# Mutating a minibinder against phosphotransferase enzyme IIA

The target is phosphotransferase enzyme IIA: MEIQALISPKRTLCRVEGGSKKRALELLANTIAQDVTHIDAEDLFRRLIARERLGSTGIGYGIAIPHCRVENCQGTVGALITLTEPVDFDAIDSQPVDILFAMLVPEEAHDEHLQTLSSLVNALNKAEYRDKLRAAASDQDLYEAAIS

The starting minibinder is: MSKAEKEKAKEKRKKEDEKKYKKLFRQFFKIEKEVDKEKAAVDKEFEGLEGDDAGNKEKQKKKDKIIKKAQKKIKKVAVKIHVVFMEGSLQN

Folding the sequences together gives this model.
Amino acid sequence: MEIQALISPKRTLCRVEGGSKKRALELLANTIAQDVTHIDAEDLFRRLIARERLGSTGIGYGIAIPHCRVENCQGTVGALITLTEPVDFDAIDSQPVDILFAMLVPEEAHDEHLQTLSSLVNALNKAEYRDKLRAAASDQDLYEAAIS
Amino acid sequence: MSKAEKEKAKEKRKKEDEKKYKKLFRQFFKIEKEVDKEKAAVDKEFEGLEGDDAGNKEKQKKKDKIIKKAQKKIKKVAVKIHVVFMEGSLQN
């Protein structure tokens, strides 16, 4: 249920070419900013990069959960992208990443935002869920799989 | 176990794992906020030296040291998150 609040069909991209860790983060920032117009794409990209520099958000099994603190984060905002070719993400298990599920957090992260991020990670640790995301062949199919 | 007991056990484990993640993500954001404060202090220390190449290099060196220190802290938390993630995945 929290996942439905994170994404929309416009913030869900299936089987795109990521190219590299930096380009995948840039795509996530642009995807969010195109739909959530009060968020500046360049500022968001810079914040995602700065967060990644502290340590990879690749948590295992080909999954990254890019996240960063942003000003004026109203409500729950995120994006989901799957990649045609996995990219090196310096993930904790050294596996390249093909699923990126990003979440924005307000500067003062409240309990509810921590809960949402935690629920997202808990969903992604289920092989059944990861399999559904990887099997999707279109943006709409990916969106429907993610919220089911 | 009955069907009801199995469902109750799954819900309990989900809540326990989410509590662990929440504590660990809180630690991530605490470290990030500390980094922001330390970087801001460096910016203030070098205020007025923006046109000096030697000053700019020293400012960046101090920021890099802050980031390296934070990376060590972040890695410890990330390992713990990964352990919870792997343990949950094995039980699914």

Every structure and binding effect described here is computed, not measured.

## Contacts along both binder helices

The first candidate is E18D+Q71L+M86H. Binder Glu18 hydrogen-bonds to target Gln115 and Ser119, binder Gln71 to the backbone of target Arg53, and binder Met86 rests on target Tyr61. The combination is computed to be unfavorable. Asp18 trades Ser119 for other partners, Leu71 loses the backbone bond, and His86 bonds to Tyr61. Lost polar contacts may be responsible, though no mutation is isolated.

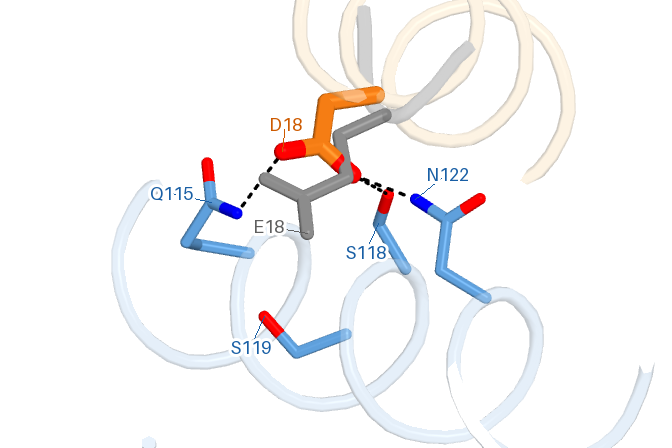
E18D near target Gln115, Ser118, Ser119 and Asn122, with the old side chain gray, the new one orange and target residues blue. Only one of the repeated predictions is pictured each time, with dashes for its possible hydrogen bonds; only those that persist from model to model count as bonds in the text.

K22F replaces a lysine that forms a salt bridge with target Asp111 and a hydrogen bond with Gln115. Predicted binding is about the same, so the starting design remains the incumbent. The ring lies against target Asp111, Leu114 and Gln115 as the lysine did, suggesting that covering this surface matters more than charge.

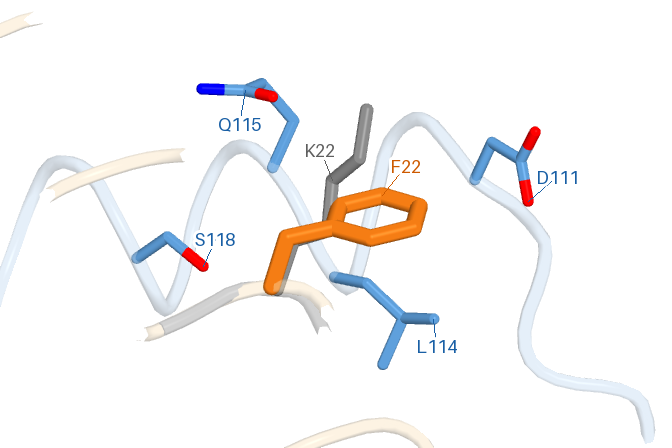
K22F beside target Asp111, Leu114, Gln115 and Ser118.

I67R+Q71R+I74A alters the helix 2 residues that meet target Arg53 and Leu54. It is computed to be neutral and is dropped. Binder Arg67 makes no lasting contact, but Arg71 preserves the backbone bond and Ala74 still reaches target Leu54, which may account for the tolerance.

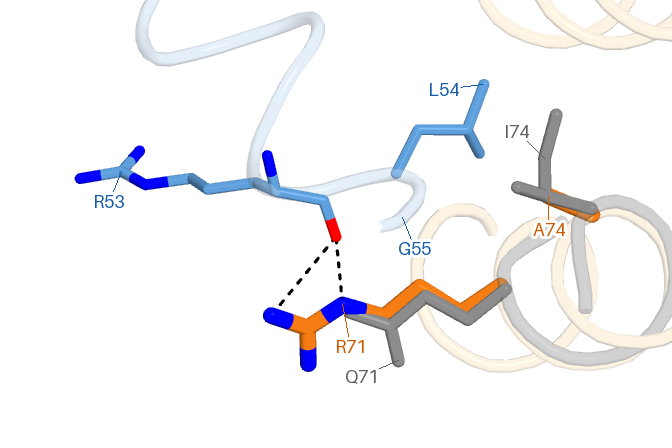
Q71R and I74A near target Arg53, Leu54 and Gly55.

## Helix 1 and the C-terminal edge

F25Y adds a hydroxyl to a ring seated on target Ile65, Leu117 and Val121. This candidate is expected to be a stronger binder and becomes the incumbent. The tyrosine keeps Leu117 and Val121 while exchanging Ile65 for target His67. A ring with a polar tip plausibly suits a hydrophobic patch bordered by histidine, although no hydrogen bond from the hydroxyl appears.

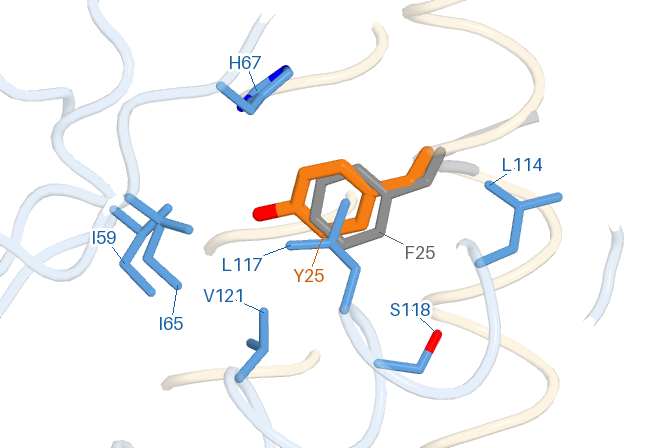
F25Y among target Ile65, His67, Leu117 and Val121.

E18K reverses the charge of a glutamate that contacts target Gln115, Ser118 and Ser119. The prediction hardly moves, and the glutamate stays. The lysine retains those partners and adds a salt bridge to target Glu2. These hydrogen-bonding partners are uncharged, which may be why either charge fits.

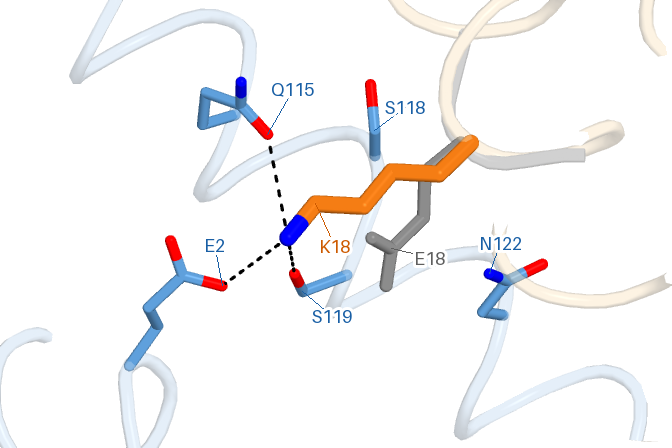
E18K with target Glu2, Gln115, Ser118 and Ser119.

E32V+K33T+N92W changes a glutamate lying against target Arg51, a lysine paired with target Glu108, and the terminal asparagine, which bonds to target Lys126. Together they are predicted to destabilize the complex severely. Binder Val32 only grazes the target, Thr33 bonds to target Arg69 but loses the salt bridge, and binder Trp92 keeps packing alone. Binder Asp36 also loses its bridge to Arg69. Erosion of this charged network is a likely cause.

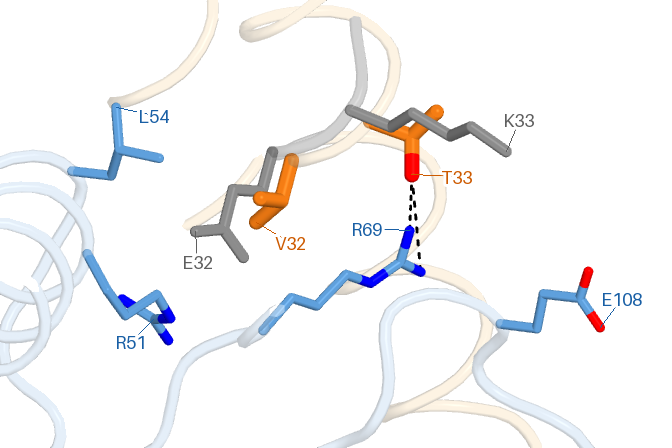
E32V and K33T near target Arg51, Leu54, Arg69 and Glu108.

S89N lengthens a serine that touches target Tyr61 and bonds to the backbone of Asn125. The effect is computed to be neutral, leaving the incumbent in place. The new amide bonds to target Tyr61 and Arg130, perhaps only replacing bonds otherwise made with water.

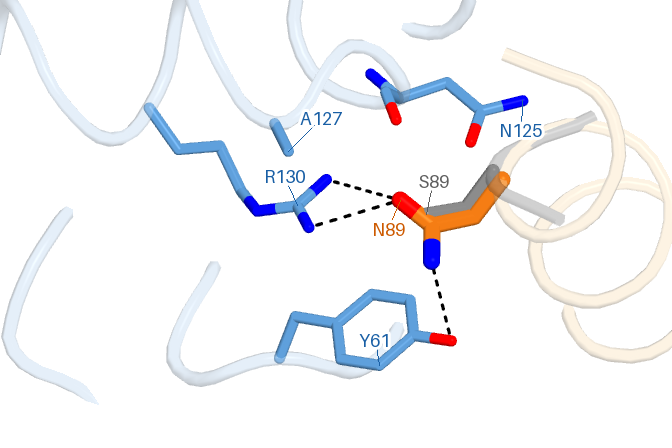
S89N beside target Tyr61, Asn125 and Arg130.

In D17H+E18M+Y25A, the original aspartate skims target Asn122, the glutamate bonds to Gln115 and Ser119, and the tyrosine covers His67, Leu117 and Val121. A weaker binder is expected. Binder His17 stays peripheral, Met18 packs without hydrogen bonds, and Ala25 reaches only target Leu117. Removing the ring is the obvious suspect, but the lost bonds may contribute.

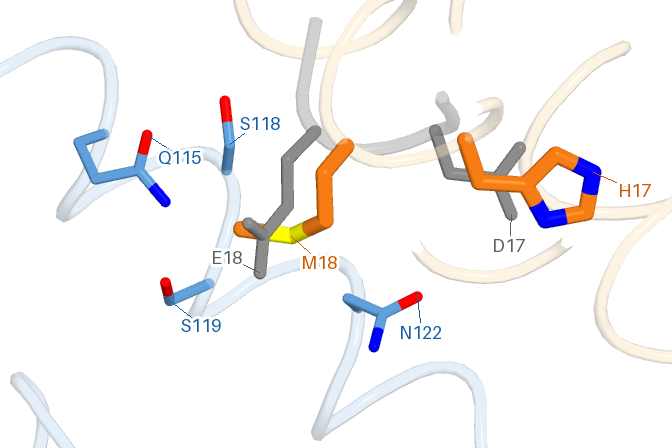
E18M and D17H near target Gln115, Ser118, Ser119 and Asn122.

Y21H changes a ring that spans target Ser118, Val121 and Asn122. It is predicted to destabilize the complex. The histidine no longer reaches Asn122, and a new salt bridge from binder Glu32 to target Arg69 does not compensate. The larger, less polar tyrosine probably covers this target helix better.

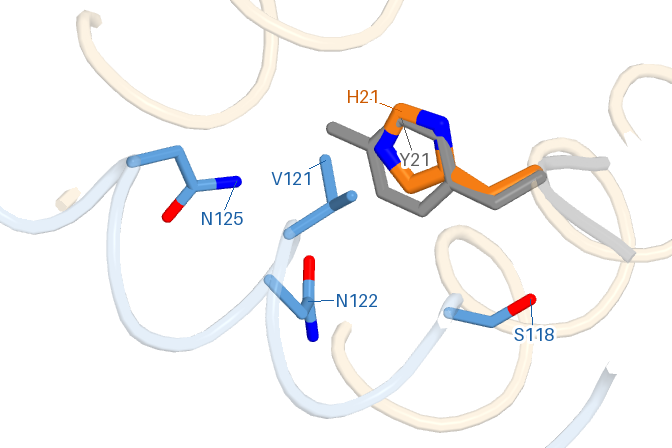
Y21H against target Ser118, Val121, Asn122 and Asn125.

## The target loops around Gly60 and Ile92

E18S+H82Y+S89T replaces hydrogen-bonding residues: the glutamate at target Gln115 and Ser119, the histidine at the Ile59 backbone, and the serine at the Asn125 backbone. Binding is expected to be much the same, and the set is not kept. Binder Ser18 and Thr89 still make hydrogen bonds, while Tyr82 loses its bond but stays against target Ile92 and Asp93. Each seems to do enough of its predecessor's job.

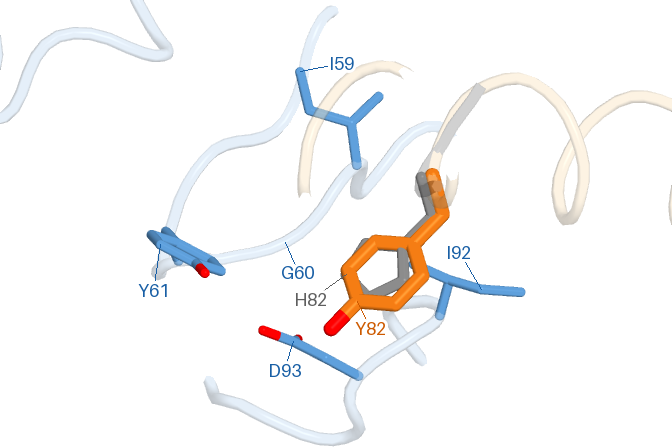
H82Y near target Ile59, Gly60, Tyr61, Ile92 and Asp93.

F28L+H82Y+E87I combines the same histidine mutation with changes to a phenylalanine that brushes target Arg51 and His67 and a glutamate with no persistent contact. This set is computed to be favorable and joins F25Y in the incumbent. Binder Tyr82 now meets target Gly60 as well as Ile92 and Asp93, while binder Leu28 remains marginal and Ile87 has no lasting partner. Broader loop packing may help, but H82Y also appeared in a neutral candidate, so it cannot take the credit alone.

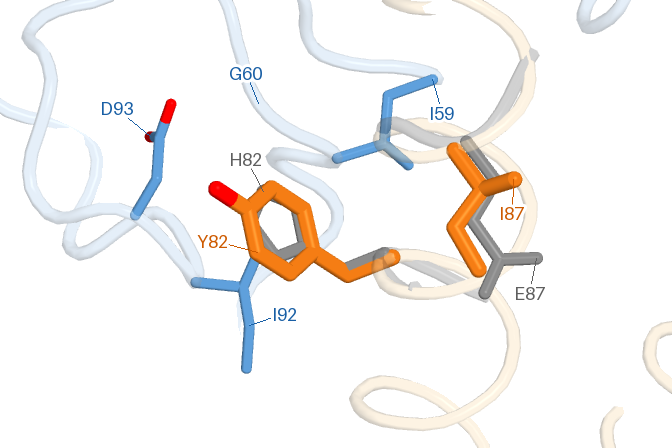
H82Y and E87I with target Ile59, Gly60, Ile92 and Asp93.

## The target helix around Gln115

E18K is now tried on this incumbent, whose glutamate still bonds to target Gln115 and Ser119. No appreciable change is predicted, and it is set aside. The lysine keeps those bonds and again reaches target Glu2, a salt bridge that apparently adds little.

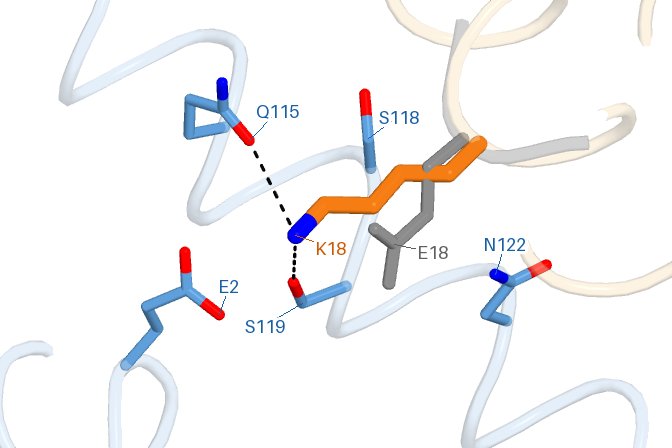
E18K near target Glu2, Gln115, Ser119 and Asn122.

K22F also returns, replacing a lysine that now lies along target Leu114 and Gln115. It is computed to be neutral, so the lysine remains. The ring adds contact with target Asp111, while binder Arg26 loses its salt bridge to that residue. The gain and loss may cancel.

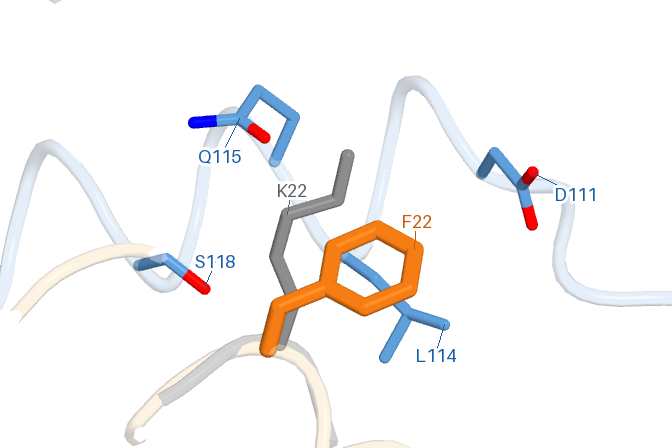
K22F against target Asp111, Leu114, Gln115 and Ser118.

## The flanks near target Arg69 and Asn125

L28R+D36K+S89Y changes a leucine at the fringe of target Arg51 and His67, an aspartate paired with Arg69, and the serine beside Tyr61 and Asn125. The candidate is expected to be a far weaker binder. Its placement on the target is too uncertain for new contacts to be read. Added positive charge could repel the target arginines, and the tyrosine could crowd a site that accepts smaller residues, but both are conjectures.

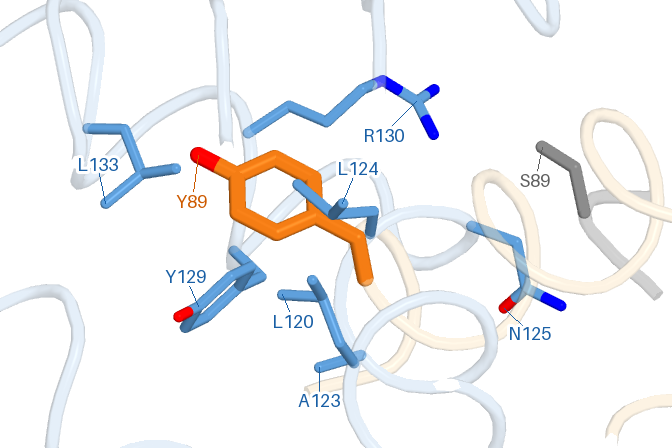
S89Y, laid onto the incumbent's pose, near target Leu124, Asn125, Tyr129 and Arg130.

N92E puts an acid in place of the asparagine that bonds to target Asn125 and touches Lys126. Predicted stability is essentially unchanged, and the incumbent stands. The glutamate keeps the Lys126 contact without forming a salt bridge and gives up the hydrogen bond, which may be worth little at a chain end.

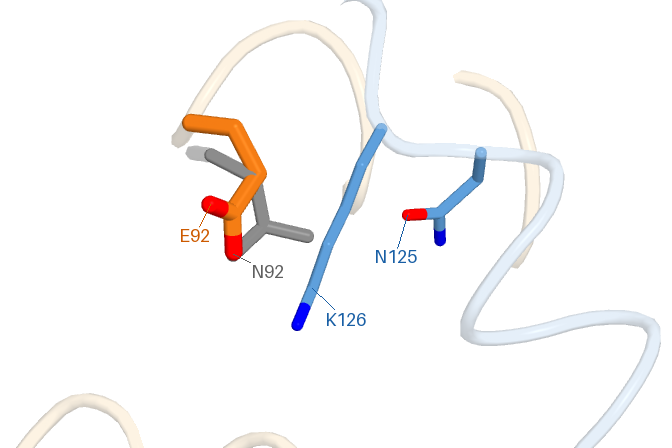
N92E beside target Asn125 and Lys126.

K22F+M86A+S89N alters the lysine on target Leu114 and Gln115, a methionine now scarcely reaching Tyr61, and the serine at Asn125. The combination is computed to be neutral and is not carried forward. Binder Phe22 packs as before, Ala86 stays marginal, and Asn89 adds bonds to target Asn125 and Arg130. These may be offset by binder Arg26 losing its salt bridge and binder Asn92 its hydrogen bond.

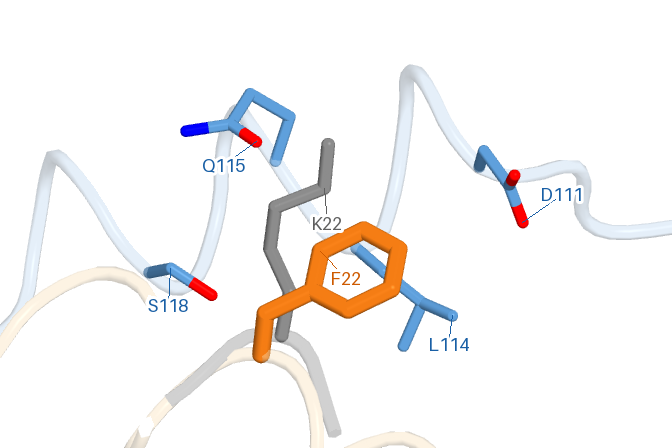
K22F with target Asp111, Leu114, Gln115 and Ser118.

K14R swaps a residue whose backbone bonds to target Asn122. An equivalent binder is expected, so the lysine is retained. The arginine sits near the like charge of target Lys126, but the bond survives, presumably because it does not rely on the side chain.

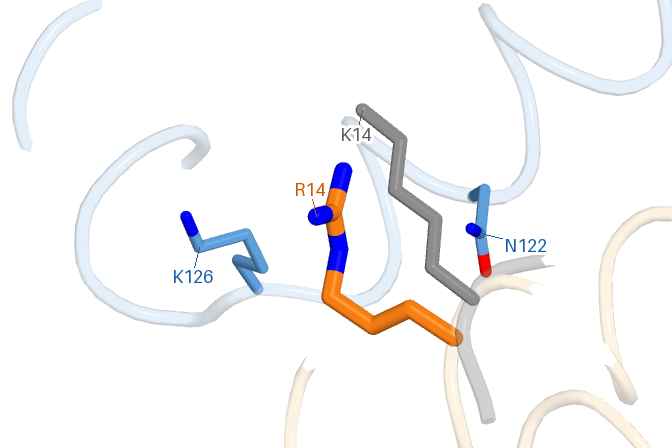
K14R near target Asn122 and Lys126.

K33I+V35L+A70Q replaces the lysine paired with target Glu108, a valine resting on target Leu54, and an alanine just grazing that leucine. These mutations are predicted to destabilize the complex. The isoleucine touches target Arg69 but cannot form the salt bridge, the new leucine stays on Leu54, and the glutamine finds no steady partner. Binder Asp36 also ends up near the like charge of target Glu107. Losing a positive charge beside this acidic loop is a plausible cause, though it was never tested alone.

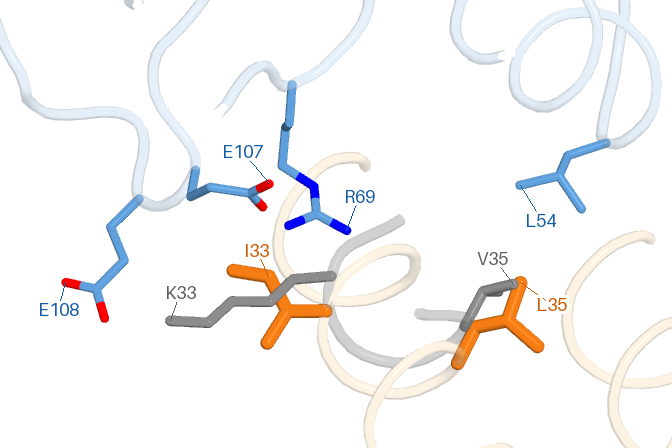
K33I and V35L near target Leu54, Arg69, Glu107 and Glu108.

## The whole interface

The best design carries F25Y+F28L+H82Y+E87I, has a confidently predicted interface, and is expected to be a stronger binder than the start. Its sequence is: MSKAEKEKAKEKRKKEDEKKYKKLYRQLFKIEKEVDKEKAAVDKEFEGLEGDDAGNKEKQKKKDKIIKKAQKKIKKVAVKIYVVFMIGSLQN

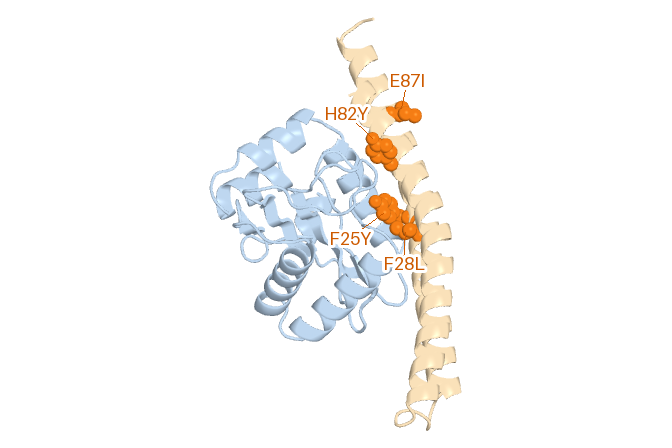
The final complex, with the target pale blue, the binder pale orange and side chains that differ from the start as orange spheres.

The predictions favor an aromatic core. Binder Tyr21 and Tyr25 cover the target helix from Leu117 to Asn122, and single mutations support tyrosine over histidine at 21 and over phenylalanine at 25. Binder Phe29 and Phe85 pack broadly on either side, though neither was varied. Tyrosine at 82, against target Gly60, Ile92 and Asp93, is favored in combination with binder Leu28 and Ile87.

Beside that core, the predictions favor complementary charges: binder Glu32 and Asp36 facing target Arg51 and Arg69, and binder Lys33 facing target Glu108. This evidence comes from combined mutations. There is more latitude at binder positions 14, 22 and 92, while 18 accepts a hydrogen-bonding side chain of either charge and 89 accepts small polar ones. What the predictions disfavor is shrinking the central rings, stripping or reversing the paired charges, and possibly placing a bulky residue at 89.